Student: The target is the bacterial amidase AmpD: MEIENHIIKNIKFVNSPNFNERPENTKICLIVIHSISLPPNVYGNNYVEDFFMNKLITSDHDYFQEIQDMRVSSHLYIKRTGETIQFVPLNMRAWHAGESSFKGIKDCNNYSIGIELEGTDCDIYSNEQYESLIKISRLIIKNYPETNKESIVGHSDISPGRKTDPGNKFEWRRYLDAL

The starting minibinder is: MKIDKEKIIKKFDGLSKEEFEKEFEKLLEEYREAGKKGDGKKLAILLWKLARRHEERFGKSEEMEQKLQYLV

A model of the two together, with the target as the first chain:
């Protein structure tokens, strides 16, 4: 597995329209771990891809009416099976963090890579998800040397009080110790 | 007090770009205050809907994108 032109080779790439450029001369120095499931607590479908592509069909579930107008994305999405999809080139600014801060620096979208795990705050994550997440994170650290395991956090860490993901079932030591 | 989404949307649909953005900023301030009491969800949904209408009428905007950072 390797990165070519900020796209990870040998995984699916789905070009989300929900991105822009990072500020000039910005170094990528943060990885943010999220969780997502659409509908809530439902796995094994393509609704997250549809959501990040602005193609979510709102008649499929009442919850989709609440989120249909959002324009959001992550760089990477890891399904329960460990299957990984990239939506945004890693050098581009994905729209995942919202109002956020890391070590006093605001606007984490500007300088971070967002990774969504198919899951909920209340569920454990699969072994396959940890395997994929570890491999991808090692690849990111190798190719973006301002990142390291001390600069990998949850959405809850950069948006405390506002966000809770990836939740207390995410095994941070298991993940970070393998990097 | 309940938010009348349809009335607010109709008001915004009649605004110029400058007026729209000014009124949007006022609603964003209300969102911040409502969020302190856990009452921000309905207003966030409305703000996202208004952001889509802004983009449809006036195109993509870096200024609007910055304001949307609060809503993710």
């Amino acid at each position: 597995m390797e990165i070519e032109n900020h796209i990870i080779k040998n995984i699916k790439f789905v070009n989300s329209p929900n991105f822009n450029e990072r500020p000039e001369n910005t170094k990528i120095c943060l990885i943010v771990i999220h969780s997502i499931s659409l509908p809530p607590n439902v796995y094994g479908n393509n609704y997250v891809e549809d959501f990040f592509m602005n193609k979510l069909i709102t008649s499929d579930h009442d919850y989709f009416q609440e989120i249909q107008d959002m324009r959001v994305s992550s760089h990477l999405y890891i399904k329960r099976t460990g299957e990984t999809i990239q939506f945004v080139p890693l050098n581009m600014r994905a729209w995942h963090a919202g109002e956020s801060s890391f070590k006093g620096i605001k606007d984490c979208n500007n300088y971070s890579i967002g990774i969504e795990l198919e899951g909920t705050d209340c569920d454990i994550y699969s072994n396959e998800q940890y395997e994929s997440l570890i491999k991808i994170s090692r690849l990111i650290i190798k190719n973006y040397p301002e990142t390291n395991k001390e600069s990998i956090v949850g959405h809850s860490d950069i948006s405390p009080g506002r966000k809770t993901d990836p939740g207390n079932k995410f095994e941070w030591r298991r993940y970070l110790d393998a990097l | 007090m309940k938010i009348d989404k349809e009335k607010i949307i109709k008001k915004f649909d009649g605004l110029s770009k400058e007026e729209f953005e000014k009124e949007f900023e006022k609603l964003l301030e209300e969102y911040r205050e409502a969020g302190k009491k856990g009452d921000g969800k309905k207003l966030a949904i409305l703000l996202w809907k208004l952001a889509r209408r802004h983009e449809e009428r006036f195109g993509k905007s870096e200024e609007m994108e910055q304001k949307l950072q609060y809503l993710v």

Where do they meet?

Tutor: Binder helix 3 lies along the target's Glu66 to Arg71, and the binder's C-terminal end reaches target His96, Glu99 and Arg162. All structures and binding effects here are predicted, not measured.

Student: What do the binder mutations W48Y and A51L do?

Tutor: Predicted binding is weaker. Trp48 rests against target Asp69, Met70 and Arg71, while Ala51 has no steady contact. The variant cannot be placed reliably, so the cause is unclear.

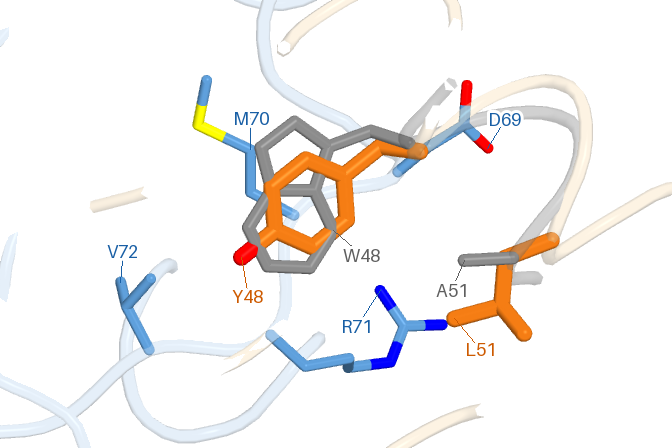
W48Y and A51L near target Asp69, Met70 and Arg71, with old side chains gray, new ones orange and target residues blue. Only one of the repeated predictions is pictured each time, with dashes for its possible hydrogen bonds; the discussion ignores those that don't recur across predictions.

Student: And W48H, K60A and Y70K?

Tutor: Predicted binding is stronger, making this the parent for the next mutations. The smaller His48 keeps target Asp69 and Met70 but leaves Arg71, which now forms a salt bridge with binder Glu55. Perhaps the shorter ring makes room. Lys70 only grazes target Glu99, where tyrosine rested, and position 60 makes no steady contact. No mutation can be credited alone.

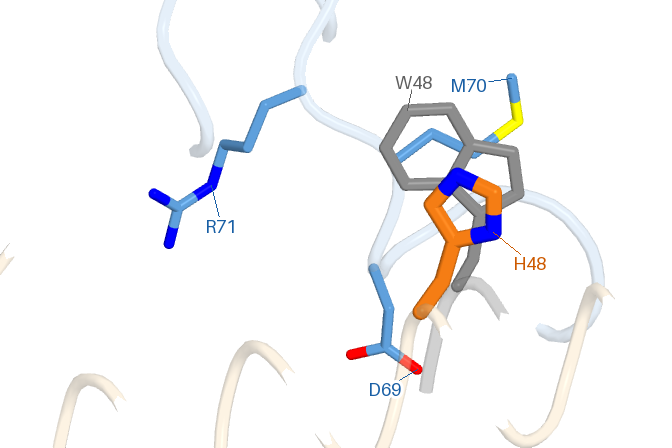
W48H beside target Asp69, Met70 and Arg71.

Student: What about K49A, E55Y and Q69L?

Tutor: They give much weaker predicted binding, with no reliable placement. The parent's Lys49 and Glu55 pair with target Asp69 and Arg71, and its Gln69 hydrogen-bonds to target Arg93. The replacements lack those charges and that amide, a plausible cause.

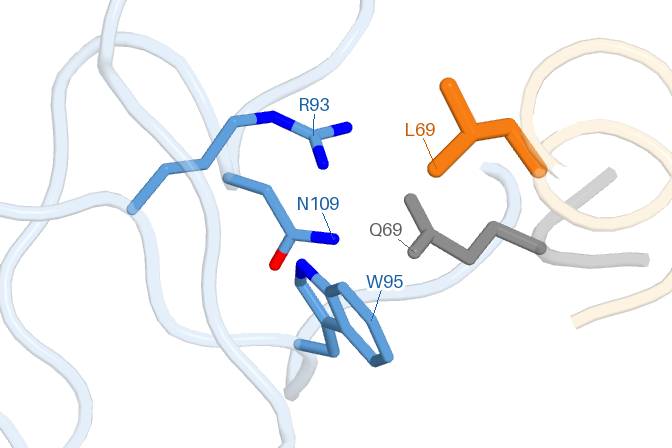
Q69L, overlaid on the parent's pose, near target Arg93 and Trp95.

Student: R52Q, E55D and E65Q?

Tutor: Predicted binding is much weaker and the arrangement uncertain. All three parent residues touch target Arg71. Shortening Glu55 and neutralizing Arg52 and Glu65 may upset the fit around it.

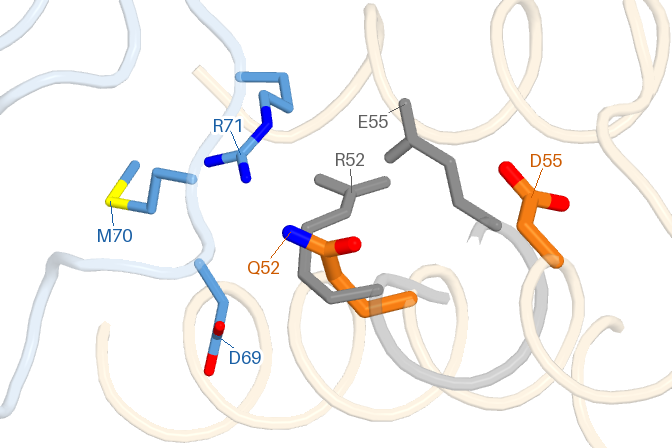
R52Q and E55D near target Asp69 and Arg71.

Student: How do K41R and E65L fare?

Tutor: Binding is predicted to be much weaker, without a dependable structure. Arginine could in principle keep Lys41's salt bridge to target Glu66, whereas leucine removes Glu65's charge beside target Arg71 and Trp95. Either could be responsible.

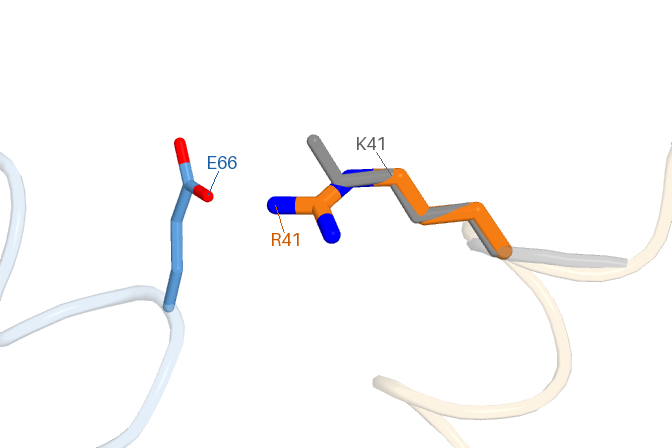
K41R, overlaid on the parent's pose, near target Glu66.

Student: And E65M, Q69D and K70Y?

Tutor: Here predicted binding is weaker. Binder Asp69 forms a salt bridge with target Arg93, and Tyr70 leans on target Glu99. But Met65 touches only target Trp95, and Glu55's bridge to Arg71 disappears. Losing hold of Arg71 may outweigh the gains.

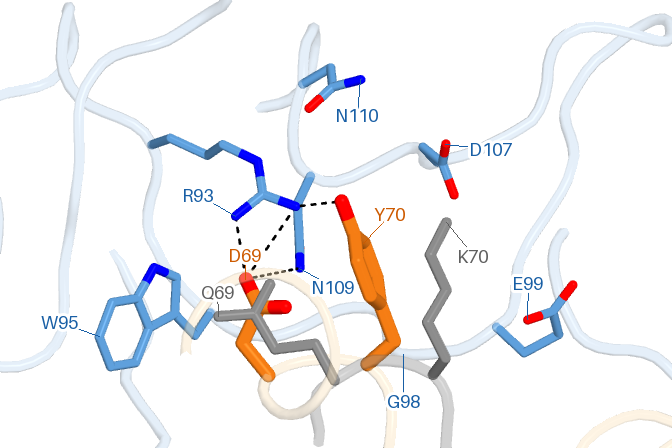
Q69D and K70Y near target Arg93, Trp95 and Glu99.

Student: What happens with K49Y, R52K and E62S?

Tutor: Predicted binding is much weaker, and no placement is trustworthy. Tyrosine cannot keep Lys49's salt bridge to target Asp69, lysine lacks Arg52's flat guanidinium, and serine may be too short for Glu62's hydrogen bond to target Asn20.

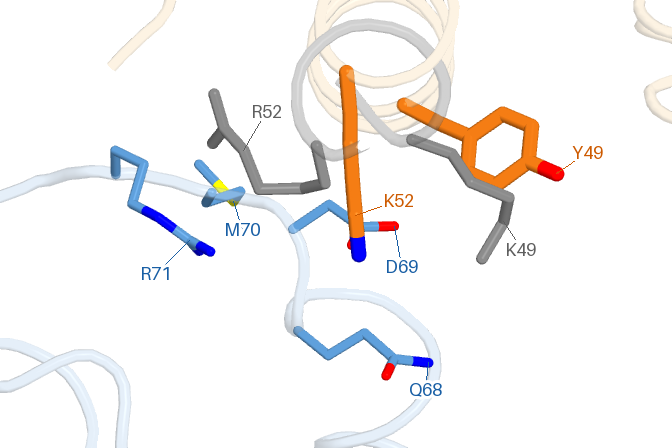
R52K and K49Y near target Asp69 and Arg71.

Student: K49N, E62Y and Q69K?

Tutor: Again predicted binding is much weaker, with the structure in doubt. The charge facing target Asp69 goes, a bulky ring replaces target Asn20's partner, and binder Lys69 might repel target Arg93.

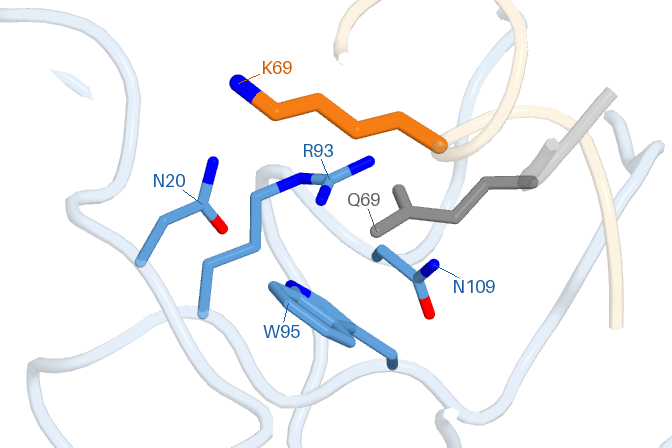
Q69K near target Asn20, Arg93 and Trp95.

Student: What about G35A and E56K?

Tutor: Predicted binding is stronger, and this becomes the parent. Neither position steadily touches the target before or after, so contacts don't explain it. Alanine favors helices more than glycine does, which might steady helix 2.

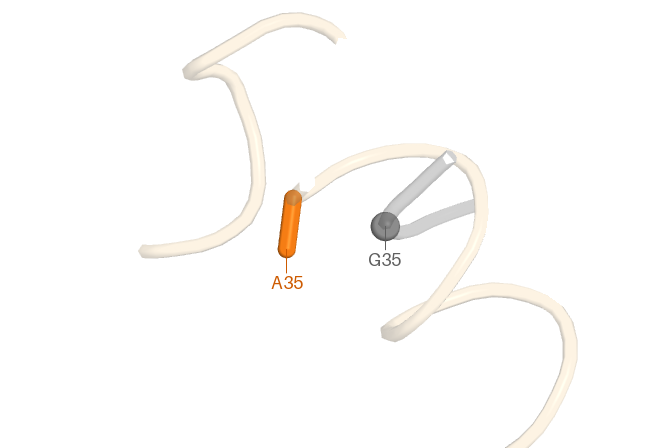
G35A, with no target residue close enough to draw.

Student: And D13E, E30L and L71A?

Tutor: They give stronger predicted binding and are carried forward. Positions 13 and 30 stay clear of the target. Leu71 only brushes target Arg162, whereas Ala71 makes a backbone hydrogen bond with target Glu99. Helix 2 joins in, Tyr31 bonding to Arg162 and Arg32 pairing with Glu99, although binder Gln69's bond to target Arg93 is lost. The smaller residue may let that helix approach.

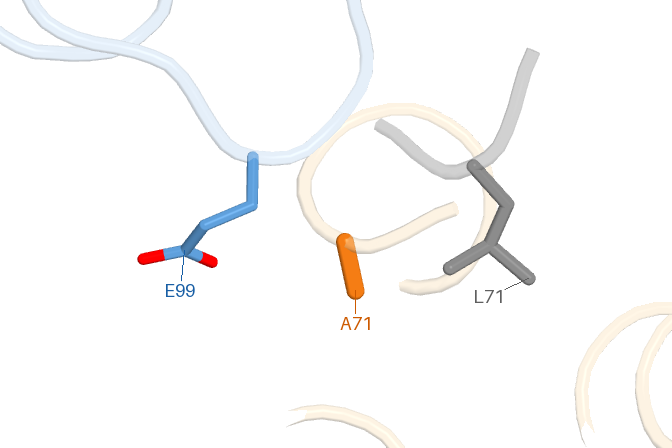
L71A near target Glu99, with the old binder overlaid on the new pose.

Student: K11F, K42E and L68A?

Tutor: Predicted binding is stronger, giving a new parent. None steadily touches the target, so the effect is presumably indirect. Binder Glu62, Glu65 and Lys70 now engage target Asn20, Arg71 and Glu99 respectively, while Ala71's backbone bond goes.

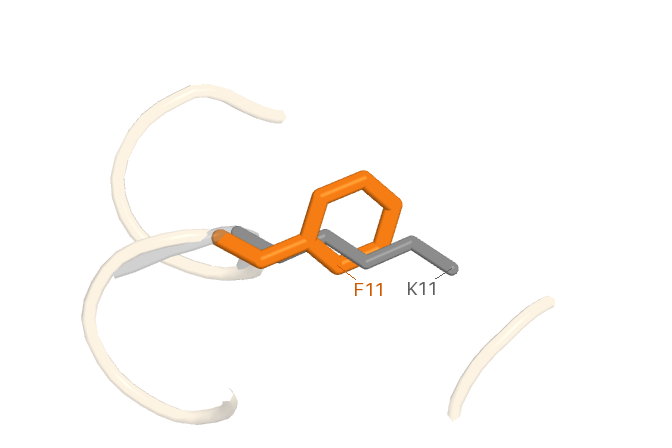
K11F, with no target residue close enough to draw.

Student: What do A35I, H48Y and Q69D do?

Tutor: Predicted binding is much weaker, with no reliable placement. In the parent, Ala35 touches target Arg162, His48 lies against target Asp69 and Met70, and Gln69 bonds to target Arg71's backbone. Both variants with Tyr48 lose a clear fit, suggesting that ring suits the spot poorly, though it never changes alone.

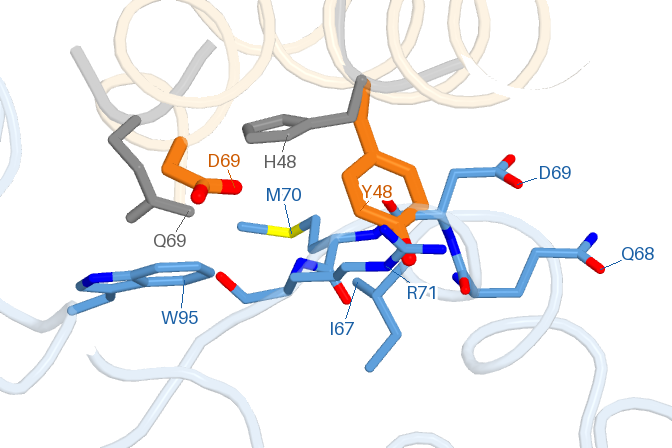
Q69D and H48Y, overlaid on the parent's pose, near target Asp69, Met70, Arg71 and Trp95.

Student: And Y31E with Q66Y?

Tutor: Predicted binding is about the same, so the parent stays. Glu31 swaps tyrosine's hydrogen bond and packing with target Arg162 for a salt bridge. Tyr66 lies against target Arg93, which Gln66 hydrogen-bonds to, and bonds to target Asp107. These and nearby shifts seem to balance.

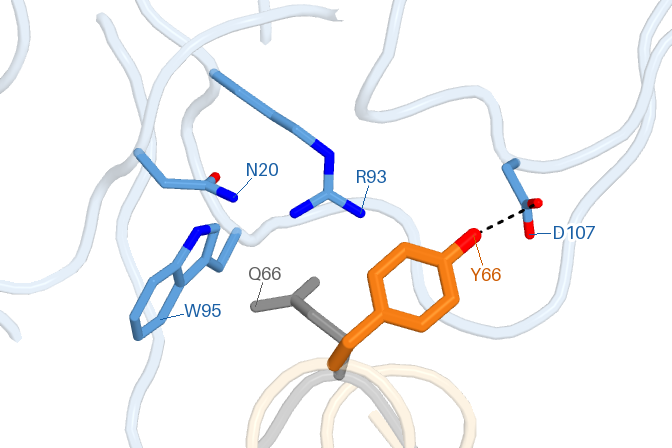
Q66Y near target Arg93, Trp95 and Asp107.

Student: R52E, E55S and V72S?

Tutor: The result is much weaker predicted binding. Glu52 pairs with target Arg71, but loses arginine's bond to target Asp69's backbone and sets a like charge beside that aspartate. Ser55 loses the Arg71 bridge. Ser72 keeps its backbone bond to target Arg162 but gives up valine's packing against target Met70, Val72 and His96. The new bridge apparently cannot repay these losses.

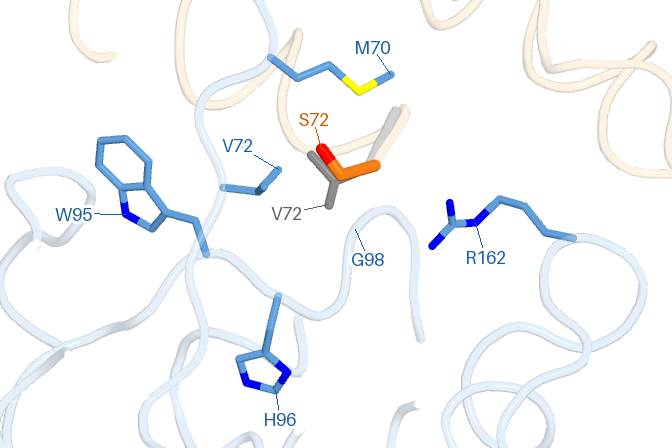
V72S near target Met70, Val72, His96 and Arg162.

Student: What about H48S and R52E?

Tutor: Predicted binding is much weaker, and the binder moves elsewhere. Both residues leave the stretch around target Asp69: Ser48 meets target Asn5, Pro89 and Asn91, and Glu52 grazes His6 and Asn91. Removing the ring and reversing the charge probably undermines the original site.

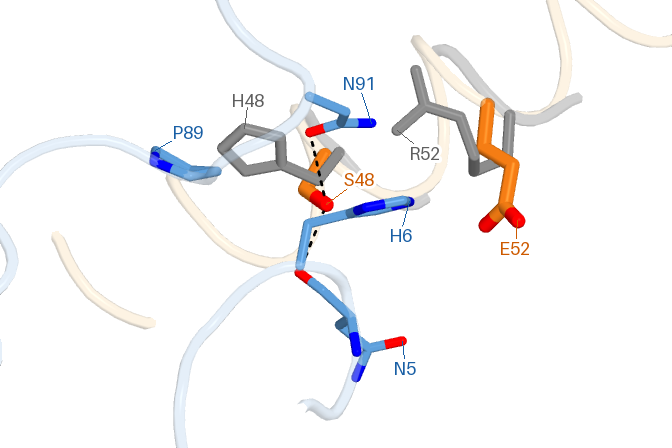
H48S and R52E near target Asn5, His6, Pro89 and Asn91, with the old binder overlaid on the new pose.

Student: And A35I, Q69D and K70Y?

Tutor: Predicted binding is weaker. Ile35 still touches target Arg162, but binder Tyr31's bond to it goes. Binder Asp69 trades target Arg71 and Trp95 for Gly98 and Asn109, and Tyr70 turns lysine's salt bridge with target Asp107 into a hydrogen bond. Binder Glu65 also leaves Arg71, which may add to the cost.

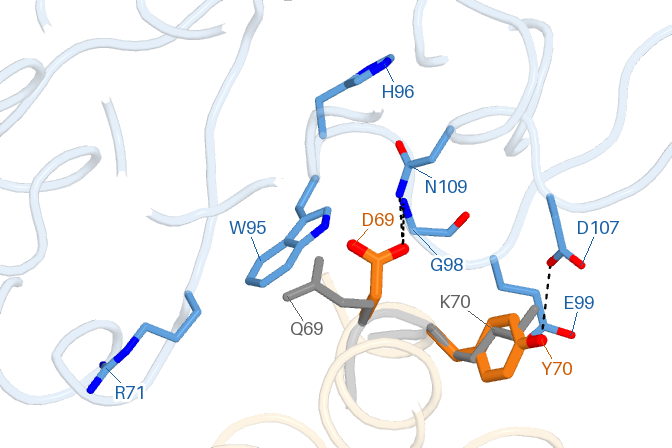
K70Y and Q69D near target Arg71, Trp95, Gly98, Asp107 and Asn109.

Student: Which design comes out best?

Tutor: The current parent, with much stronger predicted binding than the start and a confidently modelled interface. It carries K11F, D13E, E30L, G35A, K42E, W48H, E56K, K60A, L68A, Y70K and L71A: MKIDKEKIIKFFEGLSKEEFEKEFEKLLELYREAAKKGDGKELAILLHKLARRHEKRFGASEEMEQKAQKAV

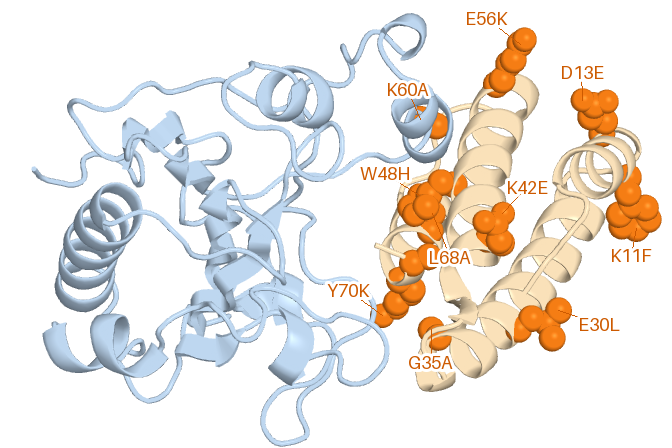
The final complex, target pale blue and binder pale orange, with side chains that differ from the start as orange spheres.

Student: So what does this target want?

Tutor: The predictions favor complementary charges along helix 3: binder Lys41 for target Glu66, Lys49 and Arg52 for target Asp69, and Glu55 for target Arg71, with a compact His48 against target Met70. On helix 4, they favor long polar side chains: Glu62 for target Asn20, Glu65 and Gln69 for target Arg71 and Trp95, and Lys70 for target Glu99 and Asp107. Binder Val72 supplies nonpolar packing, while Tyr31 and Arg32 hold target Arg162 and Glu99, with small residues at 35 and 71.

They disfavor tyrosine at binder position 48, an acid at 52, uncharged residues at 49 or 65, and replacing Glu55 or Gln69. Since mutations always come in groups, each preference remains an inference.